Reshaping a Nanobody Against a DUF4864 Domain Protein

The surface covered by this nanobody lay mainly on short helices and a connecting loop of the DUF4864 domain-containing protein from Hwanghaeella grinnelliae. It combined exposed hydrophobic side chains with acidic residues and a pair of glycines. None of the binders described here was made or assayed, and all structures and outcomes are computed predictions.

The target sequence was: MRKRPRPGPFSVPVDEKGKVMTRIPAFSRLHAPTLTILILAACLAGLPRAGQAQTAEQQAAIVTVIESQLNAFRRNDGPGAYGFAAPNIRTIFPTAEVFMDMVRGGYGFLIDPAAVEFLDVRAKGGDLYQAVRVIDRDGKRRIAIYQMERQEDGTWKIAAVYITEDPDAAV

The starting nanobody was: QVQLQESGGGLVQPGGSLRLSCAASGSITDRDMVGWYRQAPGKQREPVAISLSEDRTYYAEPVKGRFTISRDNAQNKVYLQMNSLKPEDTAVYYCWLFSRSSIRYSWGQGTQVTVSS

Predicted complex (target, then binder):
């Protein structure tokens, strides 16, 4: 048996109850349980290089891709929405029709949500993981983690979308 | 955690037929997507046939008219009837299931199909 190909947006390495997005409280809040150590680590490490992987330009690019796909869903533009999918998704779902059938059946809450809020982004393994809070028309809240893959031409595509419960489920 | 087990692969002459079977350890509902994919040596895995629902099916262009996917949801089985086989059909064939309710997929372990004279 060869390596199993990783399916796209419905491959979830995190259980339905697990935290999907690691907030960066250690990076954004340099609180020291041992004050001397944290101060020295910040000084010695300099500023974290997370800025290169999460620059304003990169974040704007992936937000634009995600928003563009959501807008395509709102317009019922299956081919447009499919165009933002990374190659691994297109291998599993070989046409826009097959892709949209999967979206309608499992990700229907992405097709005209009542609200969308872009949350933290995290770099891992060359990809960017953008957390997005989605509130559907019934007021139900979910966190969608978009795994964004940079293509050889420098553009970004959606390689996976992981769904978890919103830990702040109070409305 | 639906597990999938393929059977029915083997060696067949060009022009021959094979029927692949896939047994699922859990329920397959009418809404679930089920399919067959294949991977030839040195190539990427590719879709062969996908049953989107009981009424809607996708076939890859090279297999249209020769292959037929079917499902027996009552017995949790998926089939691929392969007719008029060609050497180009030689590959490992994988059963695939996407559960719409859990938003999860499963792959089988694969079964070898070899078409040669």
């Amino acid at each position: 048996m060869r390596k199993r190909p990783r399916p796209g947006p419905f491959s979830v390495p995190v259980d339905e109850k697990g935290k999907v997005m690691t907030r960066i409280p250690a990076f954004s809040r340099l609180h020291a349980p041992t004050l001397t150590i944290l101060i020295l680590a910040a000084c010695l490490a300099g500023l974290p290089r997370a800025g290169q992987a999460q620059t304003a330009e990169q974040q704007a690019a992936i937000v634009t891709v995600i928003e563009s796909q959501l807008n395509a869903f709102r317009r019922n533009d299956g081919p447009g929405a499919y165009g933002f999918a990374a190659p691994n998704i297109r291998t599993i779902f070989p046409t826009a029709e097959v892709f949209m059938d999967m979206v309608r059946g499992g990700y229907g809450f992405l097709i005209d949500p009542a609200a969308v809020e872009f949350l933290d982004v995290r770099a891992k393994g060359g990809d960017l993981y953008q957390a997005v809070r989605v509130i559907d028309r019934d007021g139900k809240r979910r966190i969608a983690i978009y795994q964004m893959e940079r293509q050889e031409d420098g553009t970004w595509k959606i390689a996976a979308v992981y769904i978890t419960e919103d830990p702040d489920a109070a409305v | 955690q639906v597990q999938l087990q393929e059977s029915g692969g083997g060696l067949v002459q060009p022009g021959g037929s094979l029927r692949l079977s896939c047994a699922a350890s859990g329920s397959i509902t009418d809404r679930d997507m089920v399919g067959w994919y294949r991977q030839a040596p040195g190539k990427q895995r590719e879709p062969v046939a996908i049953s989107l629902s009981e009424d809607r099916t996708y076939y890859a262009e090279p297999v249209k008219g020769r292959f037929t996917i079917s499902r027996d949801n009552a017995q949790n089985k998926v089939y691929l009837q392969m007719n008029s086989l060609k050497p180009e059909d030689t590959a490992v064939y994988y059963c695939w299931l996407f559960s719409r309710s859990s938003i999860r997929y499963s792959w089988g372990q694969g079964t070898q199909v070899t078409v040669s004279s």

Residues are numbered sequentially along each chain, without a standard antibody scheme. Each step was compared with the current lead, the best design up to that point, which was initially the starting nanobody.

When histidine was introduced in place of Tyr105, in the binder's CDR3, predicted binding stayed about the same. The tyrosine had rested against target Pro7, whereas the histidine, in a shifted pose, only grazed target Ile92. The proline contact therefore seemed dispensable, and the lead was unchanged.

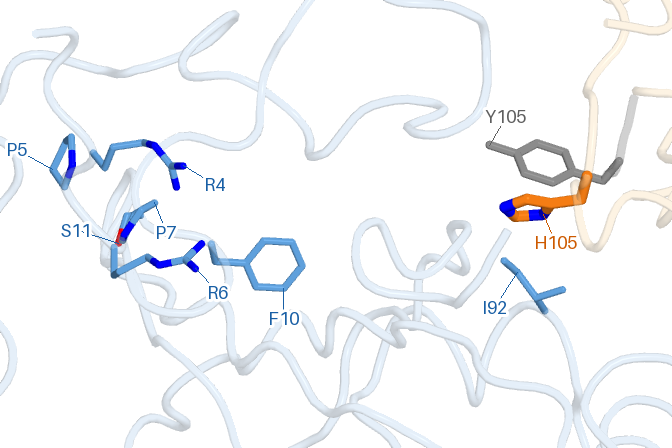
Histidine in place of binder Tyr105 near target Pro7, Phe10 and Ile92, with the old side chain gray, the new one orange and target residues blue. These views use one predicted model apiece and draw its polar contacts as dashes; the description keeps to bonds found in a majority of the models.

Following substitution of phenylalanine for Tyr58 in CDR2, modelled binding was essentially unaltered. Both rings lay against target Pro94, Thr95 and Val98. Since the two differ only by a hydroxyl, that group probably contributed little on this largely nonpolar patch. The lead kept its tyrosine.

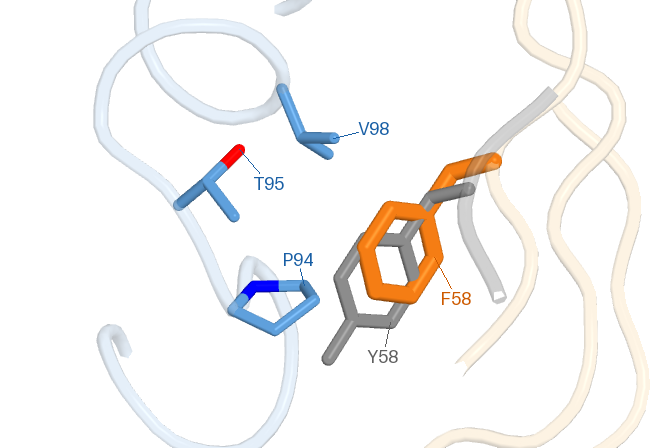
Phenylalanine in place of binder Tyr58, with target Pro94, Thr95 and Val98.

The next step tried tryptophan in place of Leu52 and leucine in place of Arg56, both in CDR2, and predicted binding dropped sharply. Leu52 had touched target Val98, and Arg56 had formed a salt bridge with target Asp101. The variant could not be placed reliably on the target, so its contacts were unknown. Added bulk, lost charge pairing or both could have been responsible, and the pair was discarded.

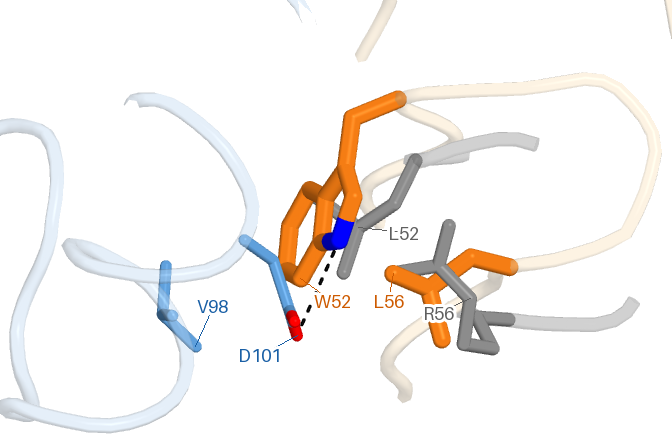
Tryptophan and leucine in place of binder Leu52 and Arg56, with target Val98 and Asp101.

For the variant with glutamine in place of Tyr105, computed binding was stronger than that of the current lead. The glutamine gave up the contact with target Pro7 and merely brushed Ile92. Histidine had done much the same without benefit, so the contacts did not explain the gain. This variant became the current lead.

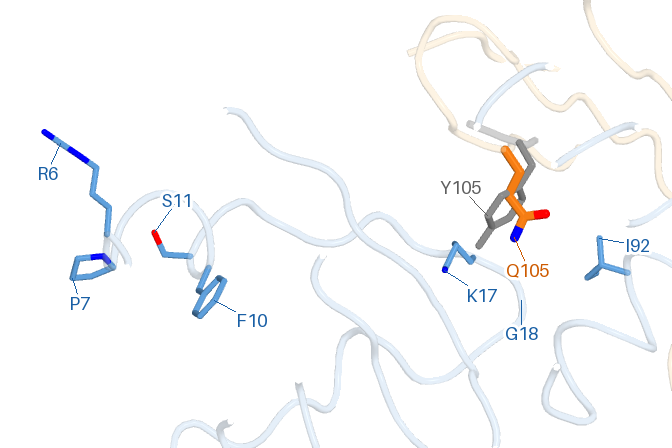
Glutamine in place of binder Tyr105, with target Pro7, Phe10 and Ile92.

With phenylalanine in place of Ile50 and tyrosine in place of Leu52, the predicted verdict was a greatly impaired binder. Phe50 kept the contact with target Pro94 and added Val98. Tyr52 still touched Val98 and Asp101 and also hydrogen-bonded to Glu97. Binder Ser53 gained a hydrogen bond to target Asp101, while binder Arg56 moved its salt bridge from Asp101 to Glu97. Despite the new contacts, two larger rings may have crowded CDR2, and the pair was dropped.

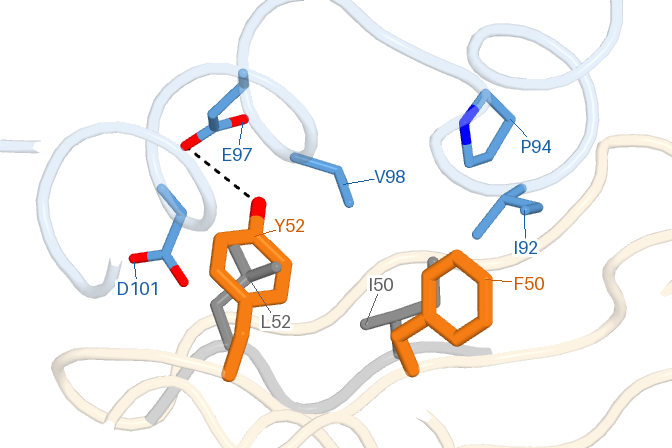
Phenylalanine and tyrosine in place of binder Ile50 and Leu52, with target Pro94, Glu97, Val98 and Asp101.

The result for arginine in place of Ile103, in CDR3, was an improvement in predicted binding. The isoleucine had nestled against target Gly106, Tyr107 and Ile163. As the pose adjusted, arginine preserved all three contacts and added a hydrogen bond to the Gly106 backbone. Its long aliphatic stem can pack like a hydrophobic residue while its tip donates hydrogen bonds, which plausibly explained the gain. Arg103 joined Gln105 in the current lead.

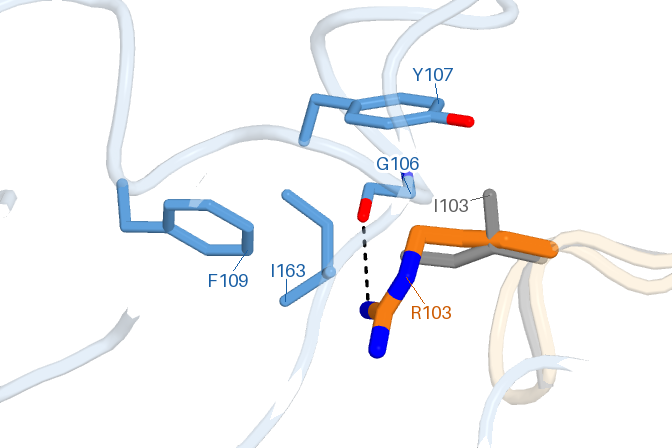
Arginine in place of binder Ile103, with target Gly106, Tyr107, Phe109 and Ile163.

When lysine was introduced in place of Arg31 in CDR1, binding was predicted to stay about the same. The arginine had hydrogen-bonded to the backbone of target Gly105, but the lysine made no lasting contact in the shifted pose. That bond apparently added little, and the lead retained Arg31.

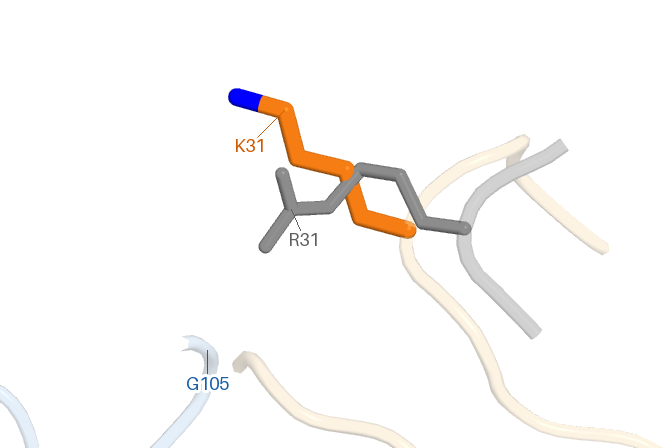
Lysine in place of binder Arg31, with target Gly105.

Following substitution of tryptophan for Tyr58, computed binding was little changed. The larger ring still covered target Pro94 and Val98 but lost Thr95, and the pose moved so that binder Gln105 met target Pro9. Position 58 thus seemed to accept aromatic rings of different sizes. The substitution was not adopted.

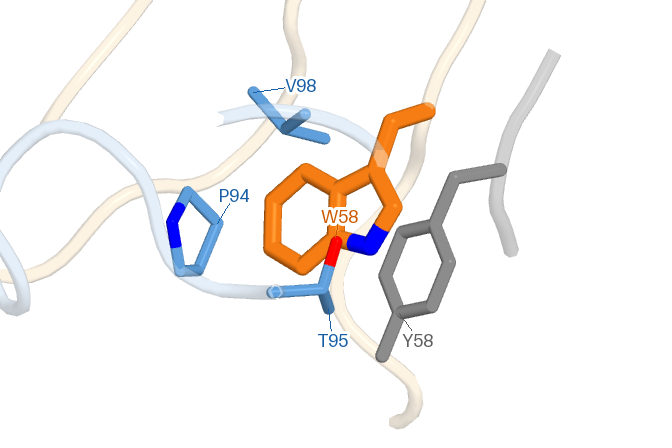
Tryptophan in place of binder Tyr58, with target Pro94, Thr95 and Val98.

Isoleucine was then tried in place of Tyr58, and modelled binding fell steeply. The pose shifted, and the packing against target Pro94, Thr95 and Val98 gave way to glancing contacts with Glu97 and Val98. Hydrophobicity alone was evidently insufficient. All three aromatic residues had reached Pro94, suggesting that a broad, flat ring against the proline was what mattered. Tyr58 stayed.

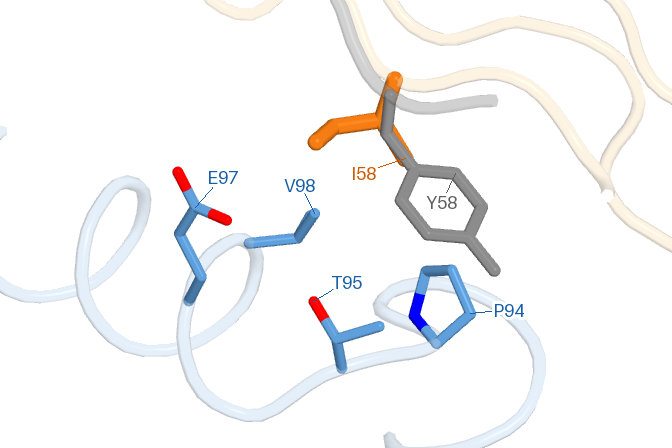
Isoleucine in place of binder Tyr58, with target Pro94, Thr95, Glu97 and Val98.

For the variant with methionine in place of Phe98 in CDR3, predicted binding was on par with the current lead. Methionine maintained the contact with target Met102 and also reached Phe93. In the altered pose, binder Ser53 hydrogen-bonded to target Asp101 and binder Arg56 paired with Glu97. A flexible nonpolar chain appeared to serve as well as a ring here, but with no net advantage it was not carried forward.

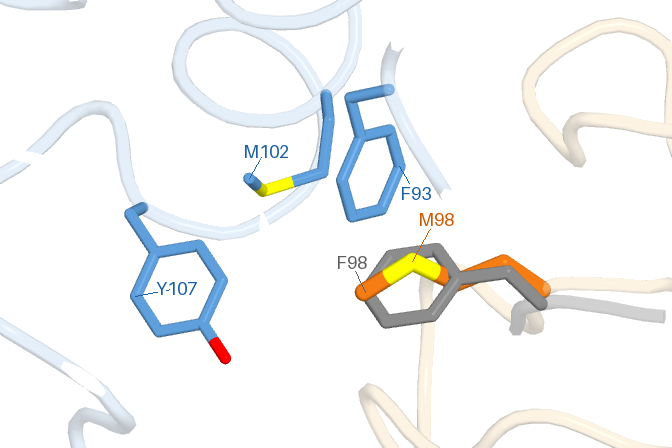
Methionine in place of binder Phe98, with target Phe93, Met102 and Tyr107.

With tryptophan in place of Met33 in CDR1, the computed verdict was a severely impaired binder. Tryptophan retained the methionine's contacts with target Phe93 and Met102 and extended to Gly105 and Gly106. However, the pose changed, and binder Ile50, Leu52 and Tyr58 lost their contacts with target Pro94, Val98 and Thr95, respectively. The rigid indole probably levered CDR2 away, a cost that new contacts from binder Arg56 and Arg100 did not offset. Met33 was retained.

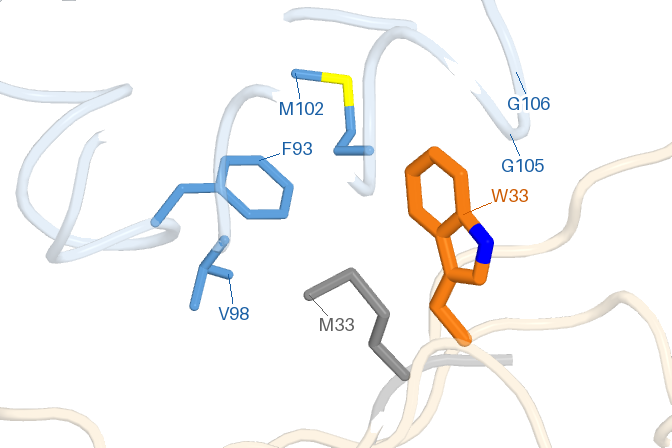
Tryptophan in place of binder Met33, with target Phe93, Met102, Gly105 and Gly106.

The result for isoleucine in place of Tyr58 together with valine in place of Trp96, in CDR3, was a large deterioration in predicted binding. Ile58 again only skimmed target Glu97 and Val98, and the short valine lost the tryptophan's hold on Ile92 and Phe93. The pose shifted, bringing binder Phe98 to Phe93 and binder Arg56 to Glu97. Because Ile58 alone had already caused a large loss, the cost of removing Trp96 could not be determined. Neither substitution was kept.

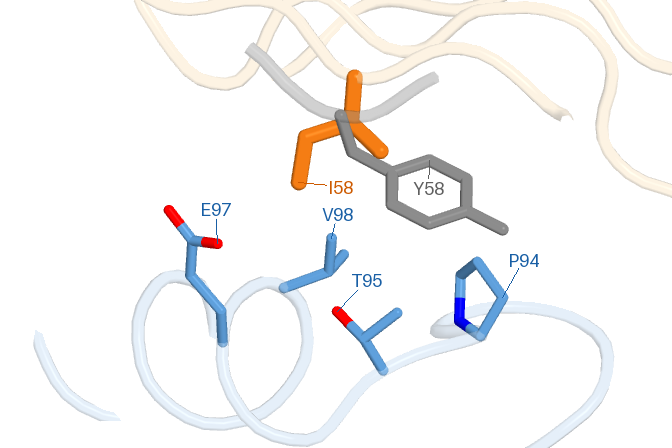
Isoleucine in place of binder Tyr58, with target Pro94, Thr95, Glu97 and Val98.

When proline was introduced in place of Ser102 in CDR3, predicted binding weakened. Neither residue made a persistent contact with the target, but the pose moved and nearby binder Arg100 lost its salt bridge and hydrogen bond to target Asp101. Binder Ser53 gained bonds to that aspartate, and binder Arg56 to Glu97. Proline restricts the backbone, so it may have acted indirectly by reshaping the loop. The lead kept Ser102.

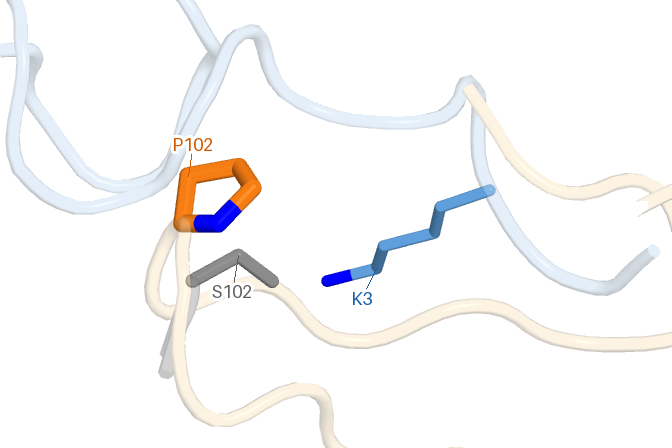
Proline in place of binder Ser102, with target Lys3.

Following substitution of tyrosine for Leu52 on its own, modelled binding was about the same. Like leucine, tyrosine lay against target Val98 and Asp101, and a change of pose brought binder Gln105 to target Pro9. The earlier loss with Phe50 and Tyr52 therefore more likely arose from Phe50 or from the combination, although the lead had since changed. Leu52 remained.

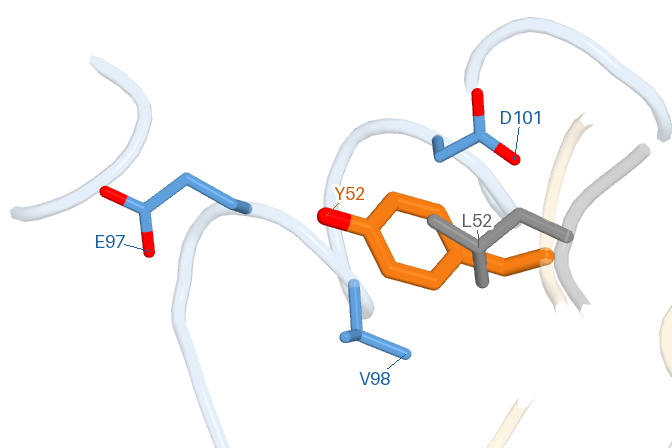
Tyrosine in place of binder Leu52, with target Glu97, Val98 and Asp101.

Asparagine in place of Tyr58 was tried with lysine in place of Arg103, and computed binding dropped substantially. In the shifted pose, Asn58 touched target Val98 but neither Pro94 nor Thr95. Lys103 still met Gly106 and Tyr107 but lacked the backbone hydrogen bond and the Ile163 contact. The loss was consistent with a need for a ring at position 58, though either substitution could have contributed. Both were discarded.

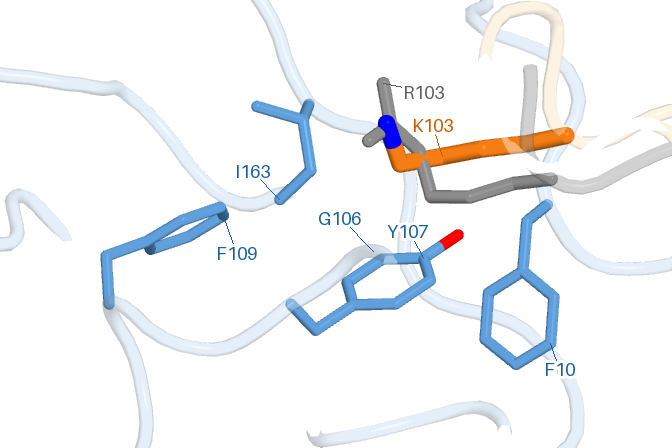
Lysine in place of binder Arg103, with target Gly106, Tyr107, Phe109 and Ile163.

For the variant with tyrosine in place of Arg100 and aspartate in place of Ser101, both in CDR3, predicted binding was stronger than that of the current lead. Tyr100 gave up the arginine's salt bridge but hydrogen-bonded to target Asp101 and still packed against it and Gly105. The binder's new aspartate, like the serine, made no stable contact. The pose shifted, and binder Ser53 gained hydrogen bonds to target Asp101, while binder Arg103 lost its packing on Gly106 and binder Arg56 approached the similarly charged target Arg104. Neither substitution was examined alone, so the credit could not be divided. Both entered the lead.

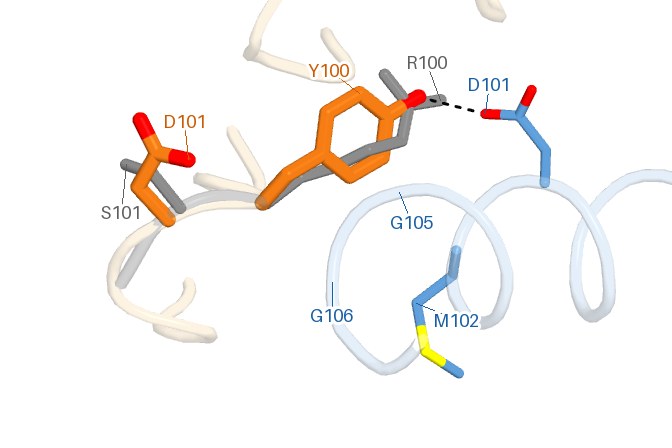
Tyrosine and aspartate in place of binder Arg100 and Ser101, with target Asp101, Met102, Gly105 and Gly106.

This variant, carrying Tyr100, Asp101, Arg103 and Gln105, was the best overall. Its interface was modelled with confidence, and it was predicted to bind far better than the starting nanobody.

Its sequence was: QVQLQESGGGLVQPGGSLRLSCAASGSITDRDMVGWYRQAPGKQREPVAISLSEDRTYYAEPVKGRFTISRDNAQNKVYLQMNSLKPEDTAVYYCWLFSYDSRRQSWGQGTQVTVSS

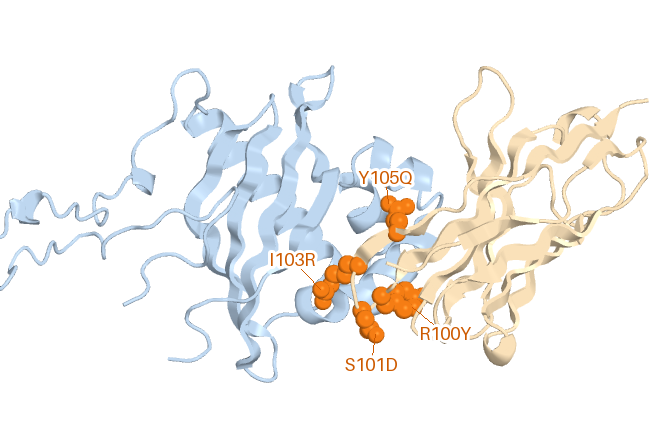
The final complex, with the target pale blue, the binder pale orange and the side chains that differ from the start as orange spheres.

Taken together, the predictions favored nonpolar cover for target Ile92, Phe93, Pro94, Val98 and Met102. They called for an aromatic ring at binder position 58 and a slender side chain such as methionine at 33, while 52 accepted leucine or tyrosine and 98 accepted phenylalanine or methionine. Binder Tyr37, Pro47, Ile50 and Trp96 completed this cover, although none was varied alone.

Around that core, the predictions favored polar partners. Target Glu97 and Asp101 were met by binder Arg56, with Ser53 and Tyr100 also bonding to the aspartate, and Tyr100 was favored in combination with aspartate at binder position 101. Arginine at 103 suited the Gly106 backbone and neighboring Tyr107 and Ile163, despite lying near target Arg142, and glutamine was preferred at 105 for no clear structural reason. The changes to avoid were a nonaromatic residue at 58, tryptophan at 33, proline at 102, and the pairings of Phe50 with Tyr52 and Trp52 with Leu56.